# A nanobody against a Bacteroidales acyl carrier protein

The binder covers an acidic surface on an acyl carrier protein from Bacteroidales. A helix carrying aspartates, glutamates and a tryptophan runs through the site, bordered by the amino terminus, a leucine-containing loop and the end of the chain.

The target sequence is: MEFDEIKAIAFMRANSGIDTTAYDDDQLLNIIDIIWDFYEENGLLDIDADEEMDDEEDILDDLVAYATRMLKKDKQAKVDSLHIKPLIEAEIAYEQTLEPS

The starting nanobody is: QVQLQESGGGSVQAGGSLRLSCVASGSIGYIHRMDWYRQAPGKQRELVAGITRSGITKYGDFVKGRFTISRDNAKNTVYLQMDSLKPEDTAVYYCAAAEFGYSRSANLYWGHGTQVTVSS

Predicted structure:
């Protein structure tokens, strides 16, 4: 199944374990954009399938650090730093739901 | 399925300008990246420019600042502003879009192209 940002946002709201009512859909979509930019910049898309990390923990720490930097640069983002990791984890969990049966 | 429709091609004299557009339609999910490629007769298809949803851009070396890619996410549309055109820019220009699935697997969609002809 292909990644769908509407479904990803709904999944993030339901599965992040934080109260996302303070965030509109555009704020969550911005986090999604940051995640996919990280994948492209770090050779993690399959069109760049050179070397991949088999351990999600290694990717997650680097991704959270990246997203924290990008969100700090964007003063309009207004995302609590304590929420960044749970929101990213929920987006990654949505990606796992795309596995073919 | 994503369908891509290019427009804005045509004939111009060297030094002229053209603006290409490409609109995505159909069953659209998250389109991370949209690109312009070109192919001249007898040559391989080559990247002209690409842009991510957040606005990160890349350009082929031959562009040398003459072209500008931009994107309107609300309209699922990508644009290529081509200035200072040269006869060697003559080619069919193709729009491409990338969606991704499980394990970041790519699904690439291609338009059928728009002709750009630059006469000396």

Residues are numbered sequentially along each chain, without an antibody numbering scheme, and the nanobody's binding loops are CDR1, CDR2 and CDR3. All structures and binding effects here are computed rather than measured, and may be mistaken.

## Ser105Gln

What does a longer polar side chain do in CDR3? Ser105Gln makes a better predicted binder. Like serine, glutamine only grazes target Asp46, so the gain may be indirect: binder Arg104 adds a salt bridge to target Glu95, and binder Ala106 makes a backbone-to-backbone hydrogen bond with Asp46. This candidate becomes the best design so far and the basis for further mutations.

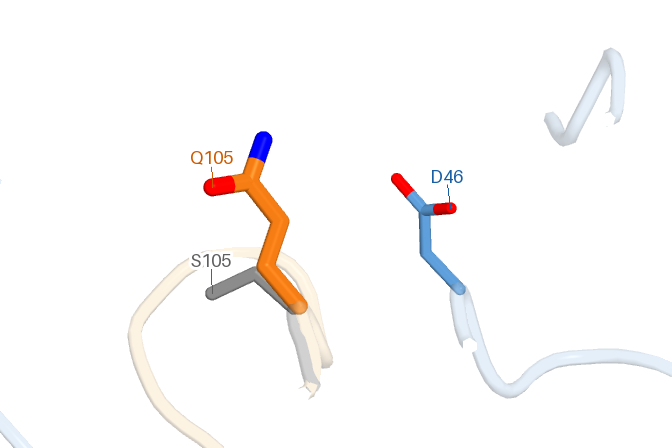
Ser105Gln beside target Asp46, with the old side chain in gray, the new one in orange and target residues in blue. In every panel, a dashed line is a polar contact in that particular model; a bond that most other predictions lack is treated as absent in the text.

## Phe100Ala

How much does this CDR3 ring matter? With Phe100Ala, predicted binding is about the same. Phenylalanine lies against target Trp36, Leu45 and Ile47, whereas alanine touches Phe3 and Trp36 and keeps the backbone hydrogen bond to Phe3. New contacts elsewhere in CDR3 may offset the missing ring. The best design so far stands.

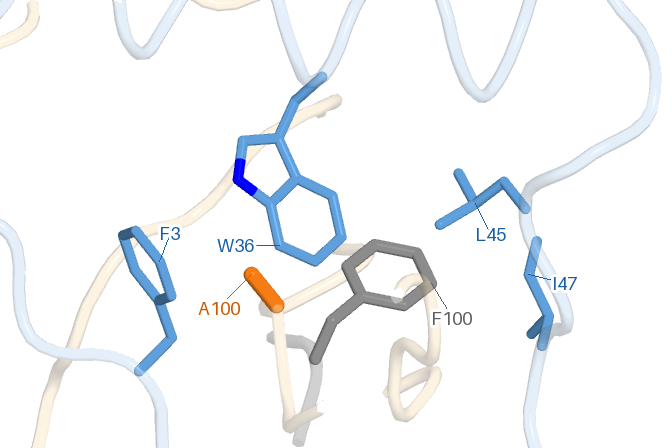
Phe100Ala with target Phe3, Trp36, Leu45 and Ile47.

## His32Phe

Can phenylalanine stand in for histidine in CDR1? His32Phe is strongly disfavored by the calculation. Histidine rests on target Trp36 and Asp37 and hydrogen-bonds to Glu40, while the candidate has no reliable binding arrangement. A plausible cause is that the new ring offers the nearby acids no hydrogen bond donor.

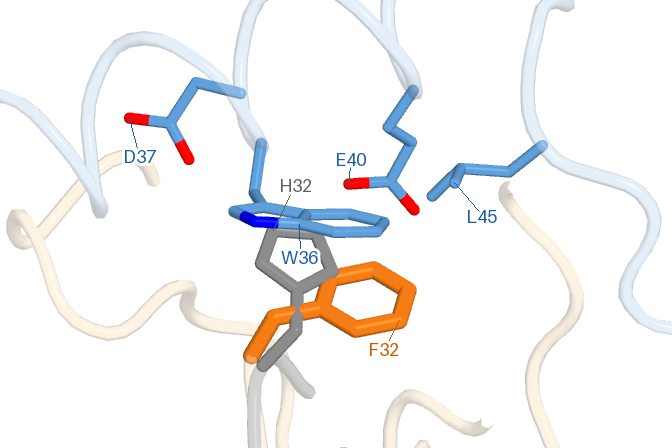
His32Phe with target Trp36, Asp37, Glu40 and Leu45.

## Phe100Val

What about a branched side chain at binder position 100? Phe100Val leaves the modelled interaction essentially unchanged, and is not kept. Valine touches target Phe3 and Trp36 but gives up Leu45 and Ile47. Its backbone hydrogen bond to Phe3 goes, and binder Gly101 forms one instead. Together with alanine, this suggests that the ring is dispensable.

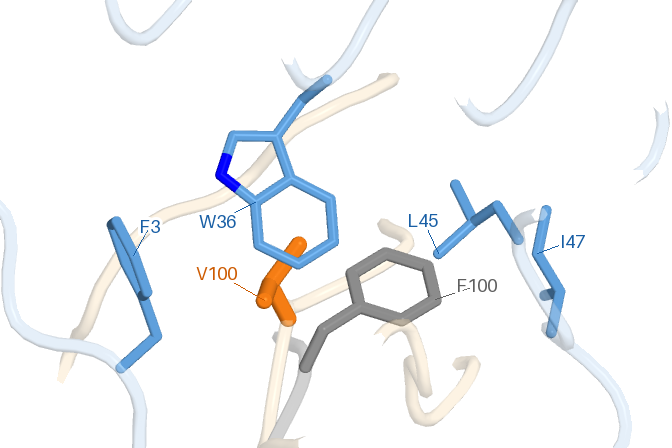
Phe100Val with target Phe3, Trp36, Leu45 and Ile47.

## Thr52Lys

How does an acidic target receive an extra positive charge in CDR2? Thr52Lys gives a much poorer predicted binder. Lysine replaces threonine's hydrogen bond to target Asp37 with salt bridges to Asp37 and Glu41. However, binder Tyr30 loses its backbone hydrogen bonds with target Phe3 and Glu5 and its contact with Ile32. Accommodating the long side chain may cost more in CDR1 than the charge earns.

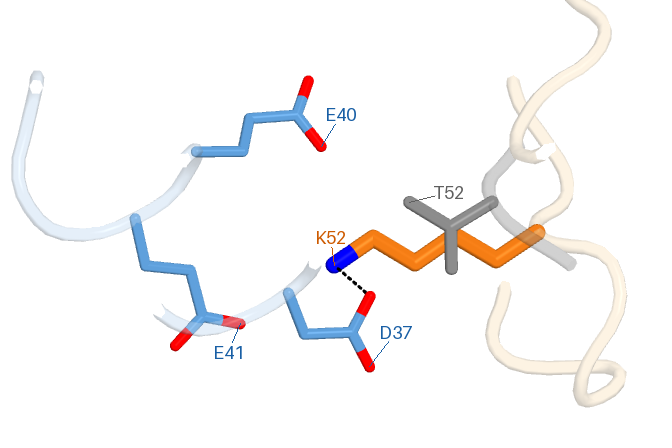
Thr52Lys with target Asp37, Glu40 and Glu41.

## Tyr102Phe

Does this CDR3 tyrosine need its hydroxyl? The calculation rates Tyr102Phe about level with the best design so far, which stays in place. Both rings lie against target Gln96, Leu98, Glu99 and Pro100, so the hydroxyl appears to add little.

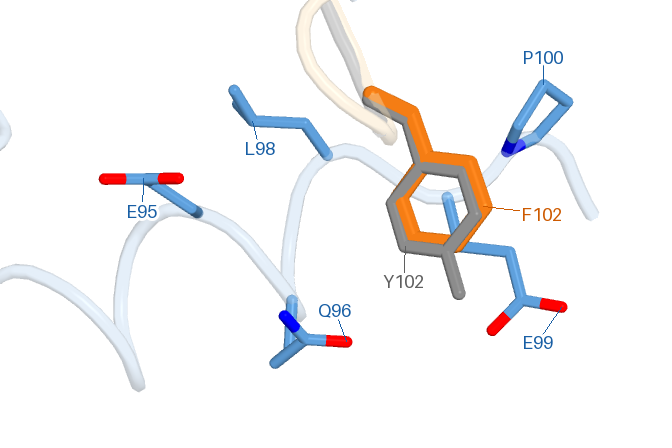
Tyr102Phe with target Gln96, Leu98, Glu99 and Pro100.

## Arg53Tyr

What happens when an aromatic ring replaces this CDR2 arginine? The modelled interaction gets far weaker with Arg53Tyr. Arginine touches target Leu29 and forms a salt bridge with Asp33, a charge pairing that tyrosine cannot supply. That loss may be why the candidate cannot be placed on the target with confidence.

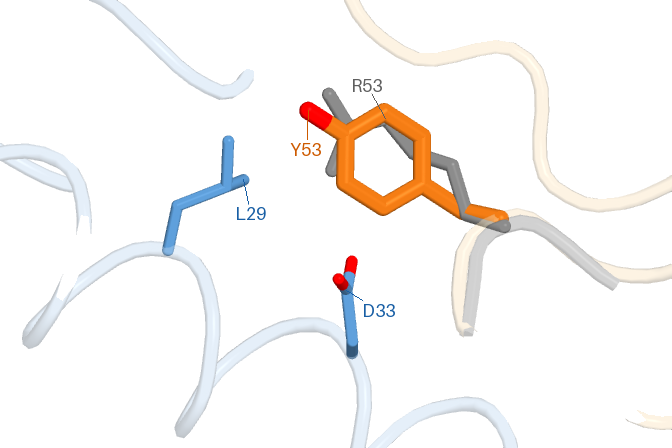
Arg53Tyr laid onto the earlier design's pose, with target Leu29 and Asp33.

## Tyr102Leu

Would an aliphatic side chain serve at binder position 102? Tyr102Leu is heavily disfavored by the calculation. Leucine keeps target Leu98 and Pro100 and reaches Met1, but loses Gln96 and Glu99. Binder Arg104 also parts from target Leu45. Since phenylalanine is tolerated, a broad, flat ring seems to be what this stretch needs.

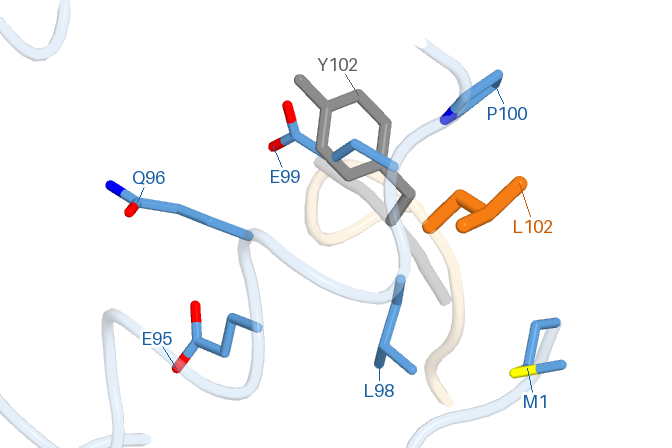
Tyr102Leu with target Met1, Gln96, Leu98, Glu99 and Pro100.

## Tyr30Lys

How does trading a CDR1 ring for a charge work out? Tyr30Lys is a far poorer predicted binder. Tyrosine nestles among target Phe3, Glu5, Leu29, Ile32 and Trp36, hydrogen-bonds to Asp33, and pairs its backbone with that of Phe3. With lysine, no dependable complex emerges, probably because a slender, charged chain fills this largely hydrophobic niche badly.

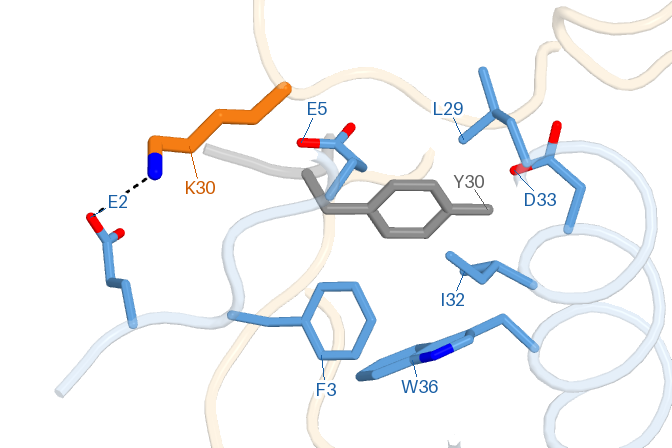
Tyr30Lys with target Phe3, Glu5, Leu29, Ile32, Asp33 and Trp36.

## Lys58Tyr

And the reverse exchange, in CDR2? Lys58Tyr greatly weakens the modelled interaction. Lysine forms a salt bridge with target Glu40, and the candidate's position on the target is uncertain. Lost charge may contribute, but Phe100Val loses the same bridge without a net penalty, so that contact alone is an incomplete explanation.

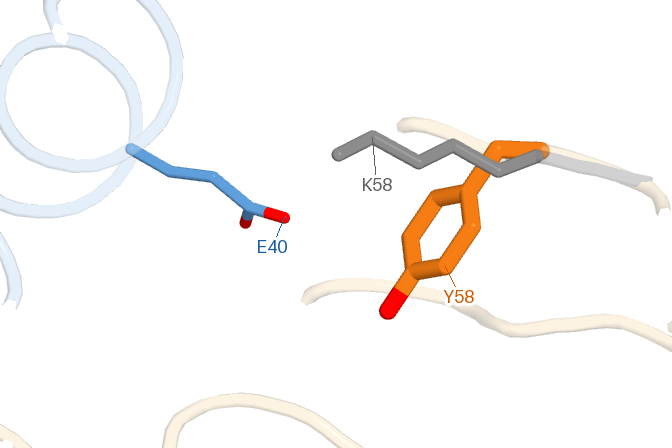
Lys58Tyr laid onto the earlier design's pose, with target Glu40.

## Asn107Ser

What does a shorter polar residue do late in CDR3? Asn107Ser makes no appreciable difference to predicted binding. Serine hydrogen-bonds to target Glu2 just as asparagine does, so either donor seems adequate. The best design so far keeps asparagine.

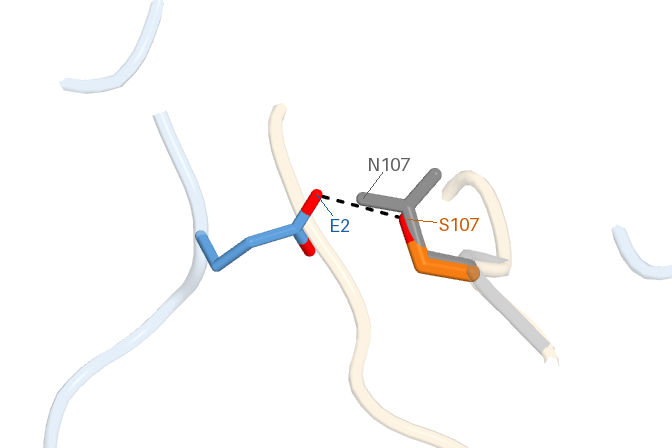
Asn107Ser with target Glu2.

## His32Tyr

How does tyrosine fare at binder position 32? With His32Tyr, the modelled interaction gets stronger. Histidine's hydrogen bond to target Glu40 gives way to hydrogen bonds with Asp37 and the backbone of Trp36 and Asp37, while the ring lies against Trp36, Glu40 and Leu45. Binder Thr52 loses its bond to Asp37, and binder Gly29 gains a backbone bond with target Glu5.

Phenylalanine differs only by the hydroxyl, so this position appears to want a ring that can also donate a hydrogen bond. The best design so far now carries Ser105Gln + His32Tyr.

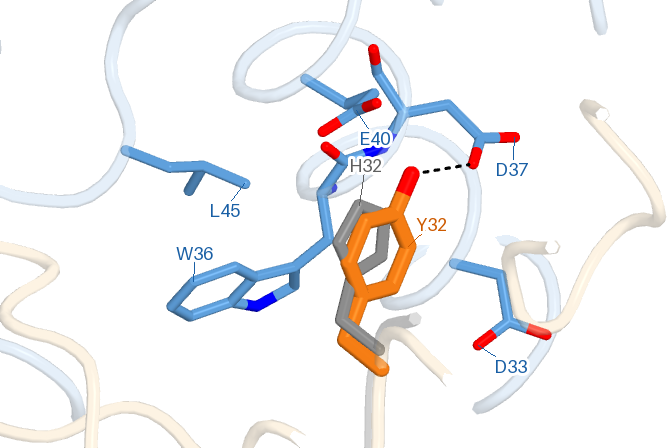
His32Tyr with target Trp36, Asp37, Glu40 and Leu45.

## Glu99Pro

What follows from replacing a CDR3 acid with proline? Glu99Pro yields a much poorer predicted binder. It removes a like-charge encounter with target Glu2, but proline makes no lasting contact and the binder shifts. Binder Gly29 and Tyr30 lose their backbone pairings with target Glu5 and Phe3, respectively. Proline's rigid backbone may reshape the loop, outweighing any relief from repulsion.

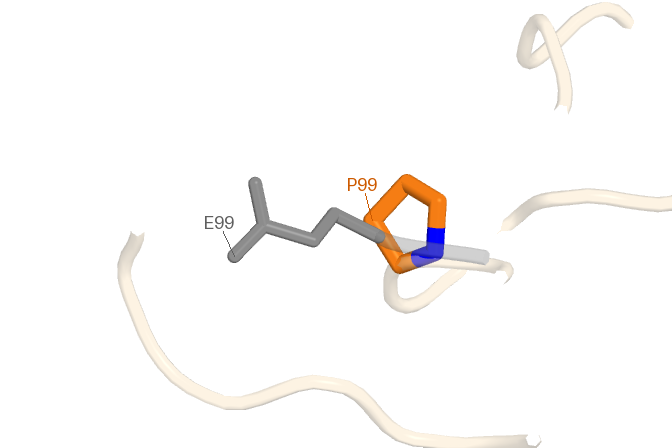
Glu99Pro with the old binder laid onto the new pose, and no target residue near enough to be drawn.

## Ser103Val

Is there room for a hydrophobic branch in the middle of CDR3? The calculation strongly disfavors Ser103Val. Serine has no persistent target contact, yet the candidate finds no trustworthy placement. The contacts do not explain this, though valine might disturb the loop between binder Tyr102 and Arg104.

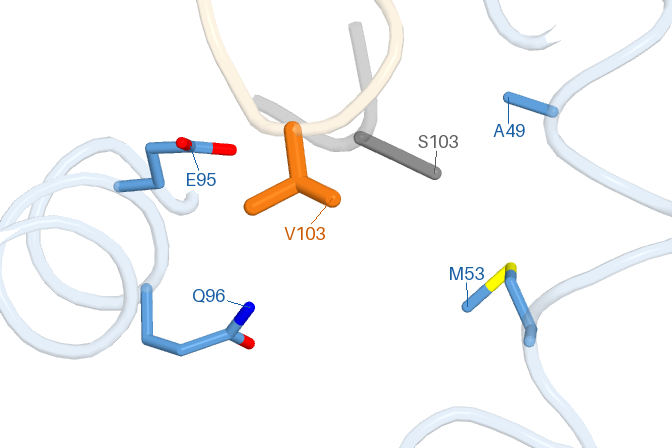
Ser103Val laid onto the earlier design's pose, with target Ala49, Met53, Glu95 and Gln96.

## Gly29Gln

What does adding a side chain to this CDR1 glycine do? Predicted binding is far weaker with Gly29Gln. Glycine hydrogen-bonds backbone to backbone with target Glu5, whereas the candidate has no well-defined bound position. That close approach may depend on glycine's small size or flexibility.

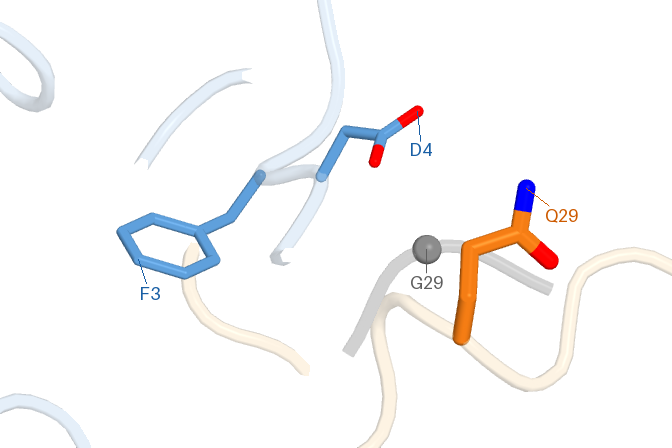
Gly29Gln with target Phe3 and Asp4.

## Gly101Met

Does a glycine in CDR3 behave differently? Gly101Met is also a much poorer predicted binder. Glycine only brushes target Met1, Glu2, Phe3 and Leu98, and methionine leaves the binding arrangement unresolved. It may crowd this junction of the target's two ends or prevent a turn that the loop needs.

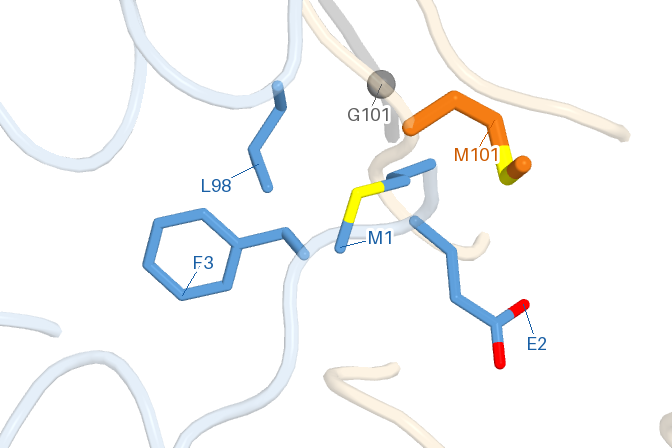
Gly101Met with target Met1, Glu2, Phe3 and Leu98.

## The resulting design

The best design overall is His32Tyr + Ser105Gln, a far better predicted binder than the start, with a confidently modelled interface.

Its sequence is: QVQLQESGGGSVQAGGSLRLSCVASGSIGYIYRMDWYRQAPGKQRELVAGITRSGITKYGDFVKGRFTISRDNAKNTVYLQMDSLKPEDTAVYYCAAAEFGYSRQANLYWGHGTQVTVSS

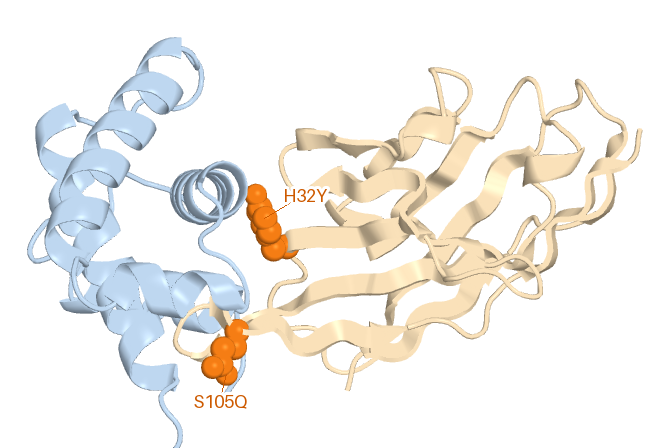
The whole final complex, with the target in pale blue, the binder in pale orange and the side chains of His32Tyr + Ser105Gln as orange spheres.

## What this target wants from a binder

The predictions favor aromatic side chains at binder positions 30, 32 and 102. Tyr30 fills the niche by target Phe3, Ile32 and Trp36. Position 32 does best with tyrosine, whose hydroxyl can bond near target Asp37, while either tyrosine or phenylalanine suits position 102 against the target's tail.

They also favor keeping binder Arg53, which faces target Asp33, and Lys58, while Gln105 is preferred over serine. Binder Arg33 pairs with target Glu40, and Arg104 lies along Trp36, Tyr39, Leu44 and Leu45, though neither is tested by mutation. Position 100 tolerates smaller hydrophobic residues, and position 107 accepts either asparagine or serine.

The calculations argue against lysine at binder positions 30 and 52, despite the acidic surface, and against phenylalanine at 32 or leucine at 102. They also disfavor bulk in place of Gly29 or Gly101, proline at 99 and valine at 103, where preserving loop shape appears to matter even when direct contact is slight.